The target was a protein of the transposase family from Burkholderiaceae, or possibly a single domain of one.

Target sequence: MSPGKQLIMRLSAIEDPRVVGRTWHRLIDILSIALFSVLAGAQGWDEMEEWGIAHEARLQQYLELPHGIPGHDTIRRVFEVLDPKQLDTCL

Starting binder, an 87-residue minibinder: MSEAEKEIKELYKQLVEILKDVQGISEEEAKKKTKEVMERMIEAMLSESEEEEGGEPFKILFKALFNEEDAEEFREAFRKIFGEEEQ

Computed backbone of the complex, before any changes:
Amino acid sequence: MSPGKQLIMRLSAIEDPRVVGRTWHRLIDILSIALFSVLAGAQGWDEMEEWGIAHEARLQQYLELPHGIPGHDTIRRVFEVLDPKQLDTCL
Amino acid sequence: MSEAEKEIKELYKQLVEILKDVQGISEEEAKKKTKEVMERMIEAMLSESEEEEGGEPFKILFKALFNEEDAEEFREAFRKIFGEEEQ
Repeated sequence: MSPGKQLIMRLSAIEDPRVVGRTWHRLIDILSIALFSVLAGAQGWDEMEEWGIAHEARLQQYLELPHGIPGHDTIRRVFEVLDPKQLDTCL
Repeated sequence: MSEAEKEIKELYKQLVEILKDVQGISEEEAKKKTKEVMERMIEAMLSESEEEEGGEPFKILFKALFNEEDAEEFREAFRKIFGEEEQ
């Protein structure tokens, strides 16, 4: 198993905090795109989406991406839910 | 070799491969970028300069990959592995 796929497998252990049946993009795809784009130099949610779109073909070697690249709002919302302090503030 | 050192070396290899395969940069550039990003993520886990800024991806991603209790051990391991050439 390649190191890149090993990394994705480690990320897949993270539990999806979202409501079942209301998710369009897989959590593992969102987390992987965020991690890889930040690694590549992305500085915010918009840049993560742009990076993902620019590299979608290569990303499909590692990720299923059944509905393409998640938008920056989707990425942001997932990370806001993973950060309970910010979730409490918004609610 | 400590458990933290093994984890840092494994993560380093994993991130370097992702940059090479997906970003398409040279191995040398991937190694340099990976070191920079790993250092920033480790320091973010220690939360030294700021209060939480609403889900900073560096911090959340590394908390998901590592036990937050071990952040000091990861910093020491990182410095041991890379610090002689990065000071």

The site was mostly helical. Target L7, L11, L35, F36, V38, L39 and F79 offered a greasy surface, bordered by W45, M48, W51, H55 and Y62 and by the charged R10. The starting binder met it mainly with helices 1 and 3. Each step added mutations to the best design so far, the incumbent. All structures and outcomes here were computed from models of the interface, not measured.

## Step 1

Introducing K13E/D21N/E56K into the binder kept its predicted affinity about the same. Binder N21 retained the aspartate's hydrogen bond and packing with target Y62, suggesting that this contact needed no charge. Position 13 still only grazed target P3, and position 56 had no steady partner. The starting design remained the incumbent.

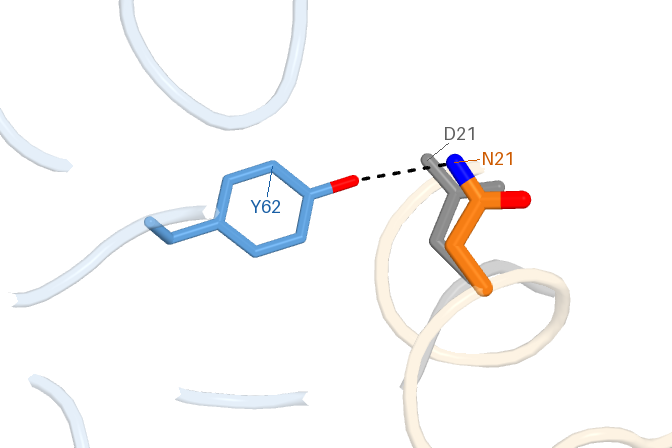
D21N beside target Y62, with the old side chain in gray, the new one in orange and target residues in blue. Only one of the repeated predictions is pictured each time, with dashes for its possible hydrogen bonds; the text follows the consensus of the predictions, so the two can differ.

## Step 2

The I18V/Q23E/S49G variant's predicted affinity was roughly maintained. Binder E23 kept the hydrogen bond to target W51, added another to H55 and touched A40. The smaller V18 held target F36 and gained L7, but let go of G4, L39 and Y62. Position 49 made no lasting contact. Gains and losses may have cancelled, and the variant was set aside.

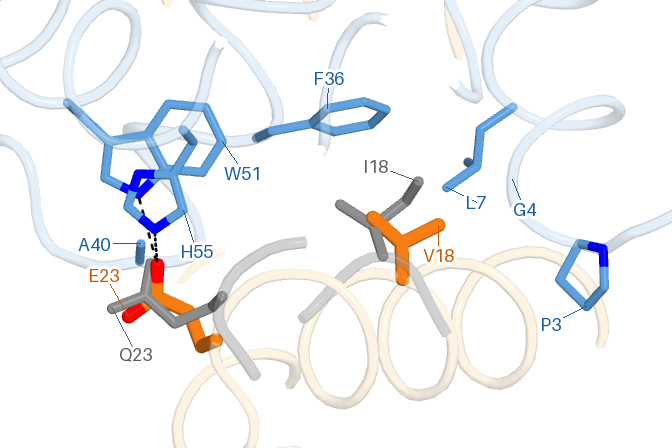
I18V and Q23E among target P3, G4, L7, F36, A40, W51 and H55.

## Step 3

With the incumbent as the baseline, V37T/E56K/P57F/L61F raised predicted affinity. Binder P57 had touched target W45 and M48, whereas F57 spread across A34, V38, M48 and F79. Binder F61 kept the leucine's contacts with target L35 and F79 and also reached L11 and L31. T37 stayed against target L39, and K56 met D83.

The larger rings plausibly filled the hydrophobic surface better, although no mutation was tested alone. All four were carried forward.

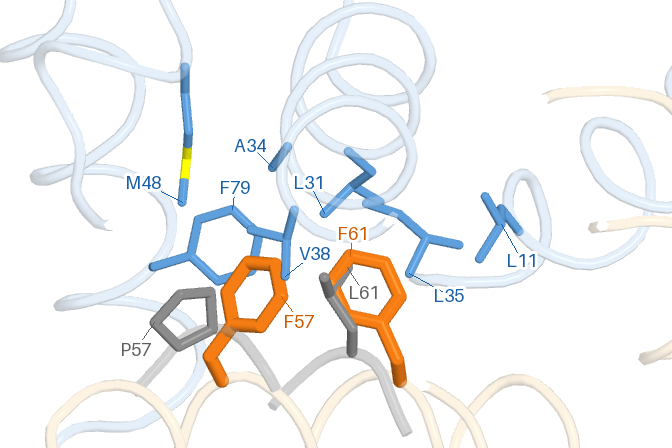
P57F and L61F against target L11, L31, A34, L35, V38, M48 and F79.

## Step 4

Introducing L19W/F61Q/L65Y lowered predicted affinity sharply, and the complex could not be modelled reliably. In the incumbent, binder L19 had rested on target L39 and A40, F61 in the patch around L35, and L65 against L7, R10 and L11. Crowding by larger rings or burial of a polar amide could have been responsible. The incumbent stayed.

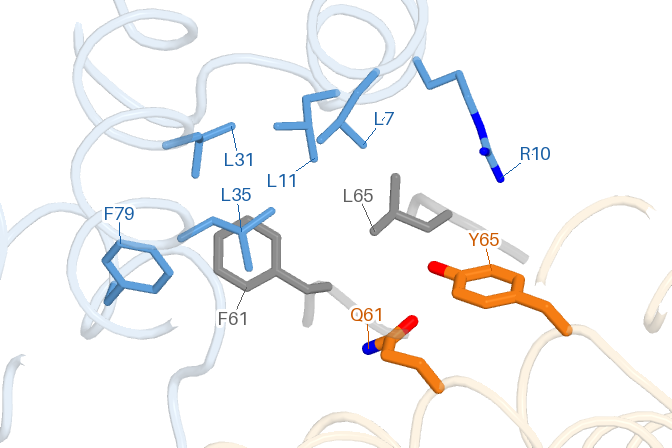
L65Y and F61Q, overlaid on the incumbent's pose, near target L7, R10, L11, L31, L35 and F79.

## Step 5

The Q14F/L15M/L19Q/L65N variant's predicted affinity fell steeply, with no trustworthy placement on the target. Binder Q14 had hydrogen-bonded to target R10, which a phenylalanine side chain cannot do. The three leucines had covered target L7, L11, L39 and A40, a surface probably ill suited to amides at 19 and 65. The variant was dropped.

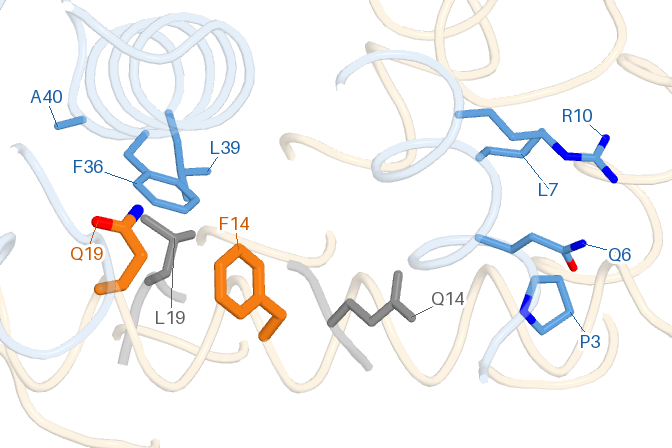
Q14F and L19Q near target P3, Q6, L7, R10, F36, L39 and A40.

## Step 6

Relative to the incumbent, E10D/Q23L/L65V greatly lowered predicted affinity and left the binding mode uncertain. Binder E10 had been peripheral, but leucine at 23 could not reproduce the hydrogen bond to target W51, and valine at 65 had less reach than leucine. Either might have mattered, and the incumbent was kept.

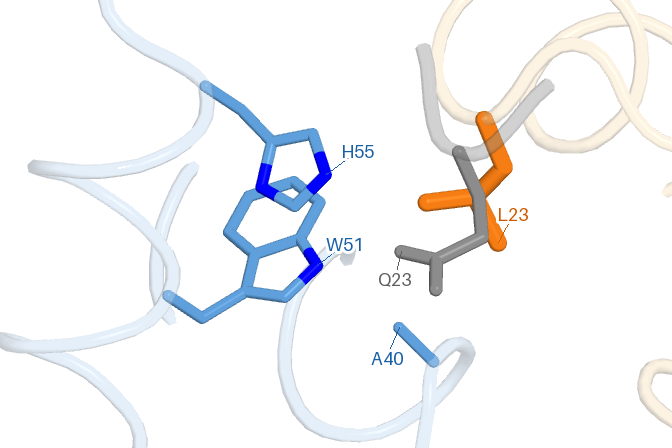
Q23L beside target A40, W51 and H55.

## Step 7

Introducing I18V/Q23E/A64I raised the binder's predicted affinity. Binder E23 again hydrogen-bonded to both target W51 and H55, whose ring NH groups suit a carboxylate. This time V18 gained target L7 while keeping G4, F36 and Y62. I64 brought a larger hydrophobic group to target I14, and binder E17 gained a hydrogen bond to target S2.

I18V/Q23E had been part of a neutral variant in step 2, so the gain could reflect A64I, the changed background or both. This design became the incumbent.

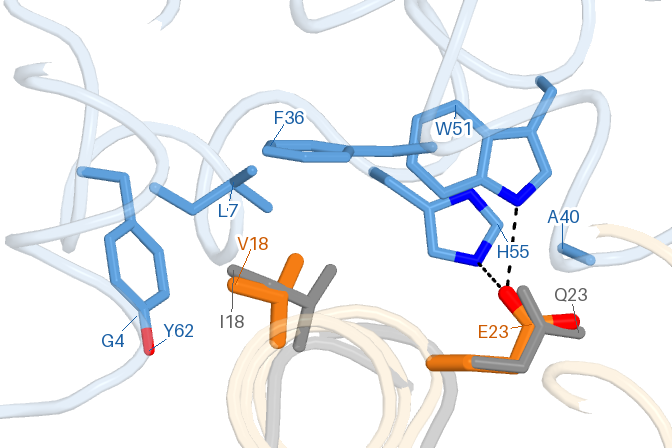
I18V and Q23E among target G4, L7, F36, A40, W51, H55 and Y62.

## Step 8

The K13L/E17I/L19A/V22M variant's predicted affinity decreased. Binder M22 reached further than valine, adding target F36 and R58. However, I17 gave up the hydrogen bonds to target S2 and the G4 backbone, L13 lost P3, and A19 lost A40. These losses apparently outweighed the extra packing, and the incumbent stayed.

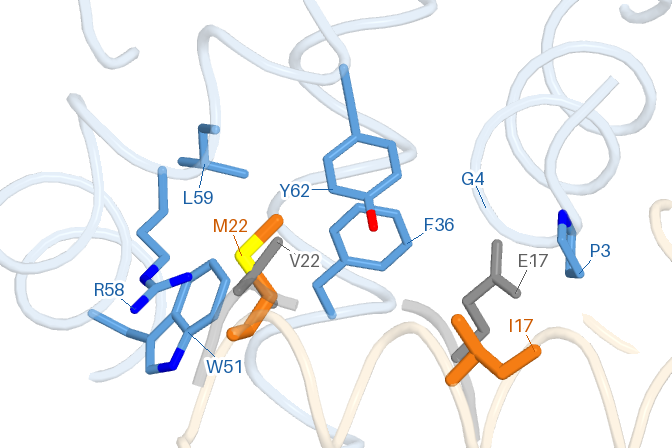
V22M and E17I near target P3, G4, F36, W51, R58, L59 and Y62.

## Step 9

With the incumbent as the baseline, L11P/L19G/T37V lowered predicted affinity. Binder G19, lacking a side chain, lost target A40 and only brushed L39, while V37 touched L39 as threonine had. Position 11 remained marginal. Proline and glycine both tend to destabilize helices, which might explain why binder E17 also lost its hydrogen bonds. Nothing was carried forward.

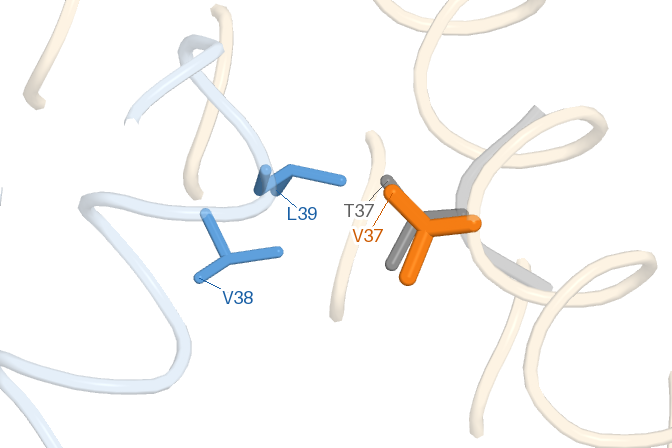
T37V beside target V38 and L39.

## Step 10

Introducing K33V/K56S/K63Y reduced the binder's predicted affinity. Binder K63 had formed a salt bridge with target D88, and K56 had lain against P84; neither replacement held a steady contact. Position 33 touched the target only lightly either way. Long, positive side chains seemed better suited to this acidic edge, and the lysines were retained.

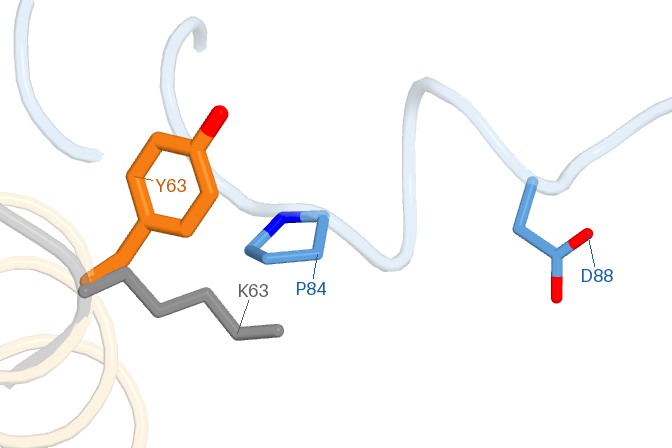
K63Y near target P84 and D88.

## Step 11

The K56M/F57L/E68K variant's predicted affinity was essentially unchanged. Binder M56 preserved the contact with target P84, suggesting that length mattered more than charge there, and position 68 stayed unengaged. L57 kept only target F79, losing A34, V38, W45 and M48, although binder F61 picked up V38. The contacts did not fully explain this tolerance. The incumbent stayed.

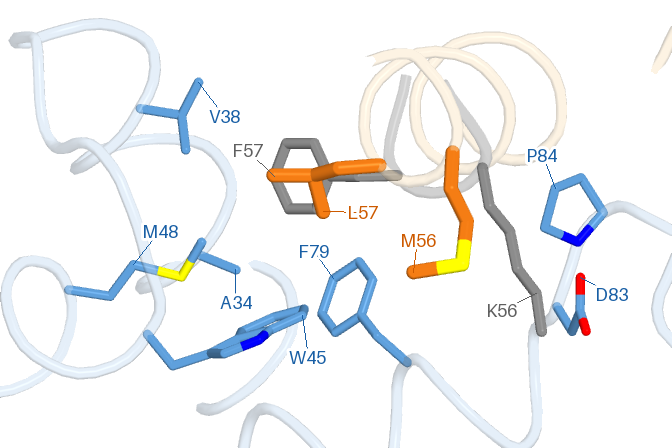
F57L and K56M near target A34, V38, W45, M48, F79, D83 and P84.

## Step 12

Against the incumbent, E7F/L11N/V22A/F61K lowered predicted affinity drastically, and no dependable complex emerged. Binder positions 7 and 11 had made little or no contact. V22, however, had nestled against target W51, L59 and Y62, and F61 against L31, A34, L35 and F79. Shrinking the former and placing a charge at the latter were the likelier causes. The variant was discarded.

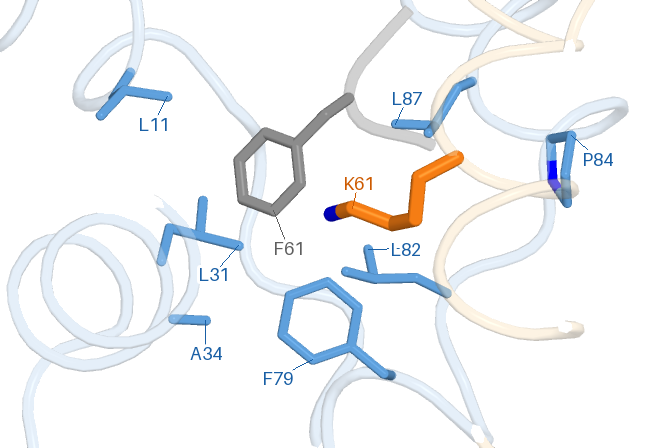
F61K, overlaid on the incumbent's pose, near target L11, L31, A34, F79, L82, P84 and L87.

## Step 13

Introducing E7K/T37P/F66Y increased the binder's predicted affinity. The mutated residues' contacts offered little explanation: P37 touched target L39 as before, and neither K7 nor Y66 had a steady partner. Elsewhere, binder V22 gained target F36, E23 added packing with H55, and D21 gained a backbone hydrogen bond with R58. A subtle repositioning of helix 1 was one possibility. This variant became the incumbent.

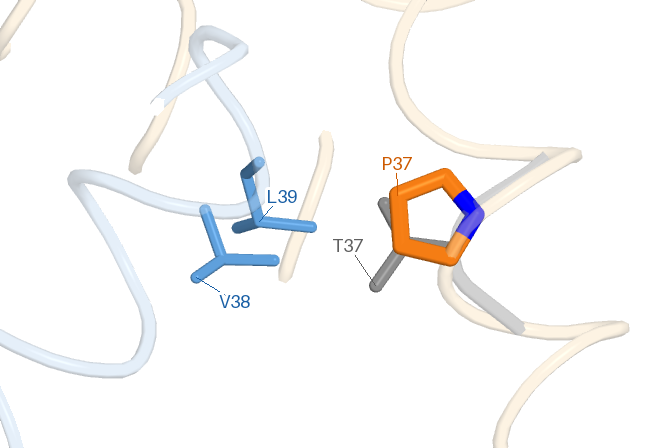
T37P beside target V38 and L39.

## Step 14

The L15M/P37T/E68K variant's predicted affinity dropped substantially. Binder L15 had bridged target L7 and L39, but M15 held only L39, and binder E17 lost its hydrogen bonds. T37 still touched target L39, and K68 remained unengaged. Because E68K had appeared in a neutral variant, suspicion fell on L15M, the reversal at 37 or both. The incumbent was kept.

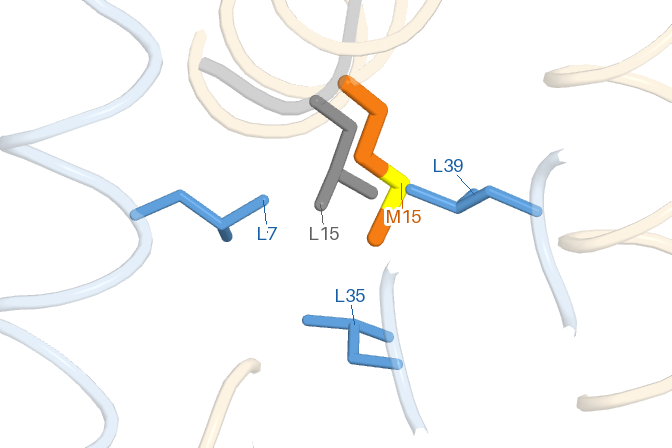
L15M near target L7, L35 and L39.

## Step 15

With the incumbent as the baseline, K13G/L15F/E23A/E69D markedly lowered predicted affinity. Binder A23 could not hydrogen-bond to target W51 or H55, G13 lost P3, and E17 again lost its hydrogen bonds. F15 still spanned target L7 and L39, while D69, like the glutamate, left a negative charge near D88. The missing polar contacts were a plausible cause, and the variant was dropped.

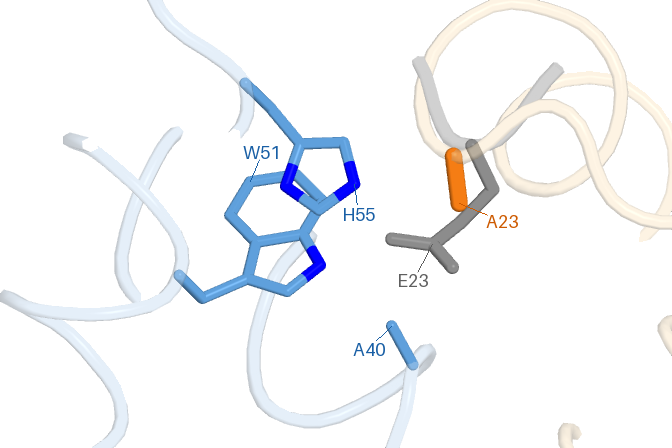
E23A beside target A40, W51 and H55.

## Step 16

Introducing D21N/E68K/R79K left predicted affinity about where it was. Binder N21 kept the hydrogen bond to target Y62 and the backbone hydrogen bonds with R58 and Q61, though it no longer packed against Y62. Binder positions 68 and 79 had no steady contact before or after. The incumbent stayed.

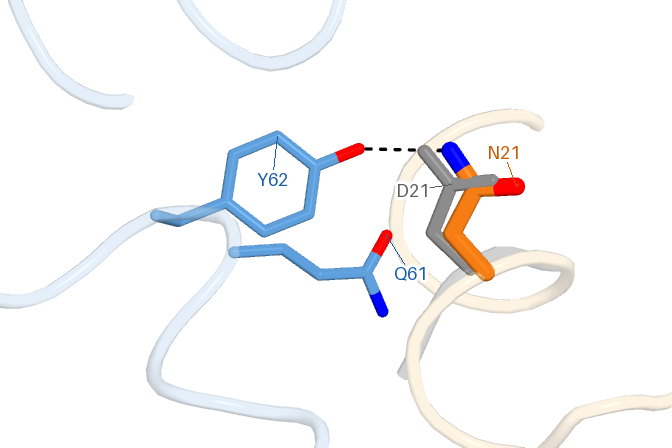
D21N beside target Q61 and Y62.

## The final design

The best design was that of step 13, carrying E7K/I18V/Q23E/V37P/E56K/P57F/L61F/A64I/F66Y. Its interface was modelled with confidence, and its predicted affinity was far above the starting binder's.

Final sequence: MSEAEKKIKELYKQLVEVLKDVEGISEEEAKKKTKEPMERMIEAMLSESEEEEGGKFFKIFFKILYNEEDAEEFREAFRKIFGEEEQ

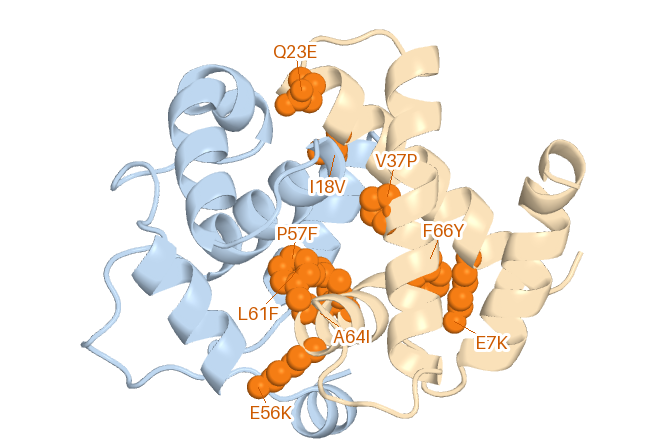
The final complex, with the target in pale blue, the binder in pale orange and side chains differing from the start as orange spheres.

## What this target wants from a binder

Because mutations came in groups, these preferences were inferences. The predictions favored a hydrophobic center. On binder helix 1, L15, V18, L19 and V22 covered target L7, F36, L39, A40 and W51. On helix 3, F57, I60, F61, I64 and L65 covered target I14, L35, V38 and F79, with leucine also tolerated at 57.

Around the rim, they favored hydrogen-bonding side chains: binder Q14 toward target Q6, E17 toward S2 and the G4 backbone, aspartate or asparagine at 21 toward Y62, and E23 toward W51 and H55. They also favored lysine at binder position 63 opposite target D88, and a long side chain at 56 against target P84.

The predictions argued against polar or charged residues at binder position 61, nonpolar ones at 17 or 23, and glycine or proline within helix 1. Every variant that replaced binder L15, L19 or L65 was also predicted to bind more weakly.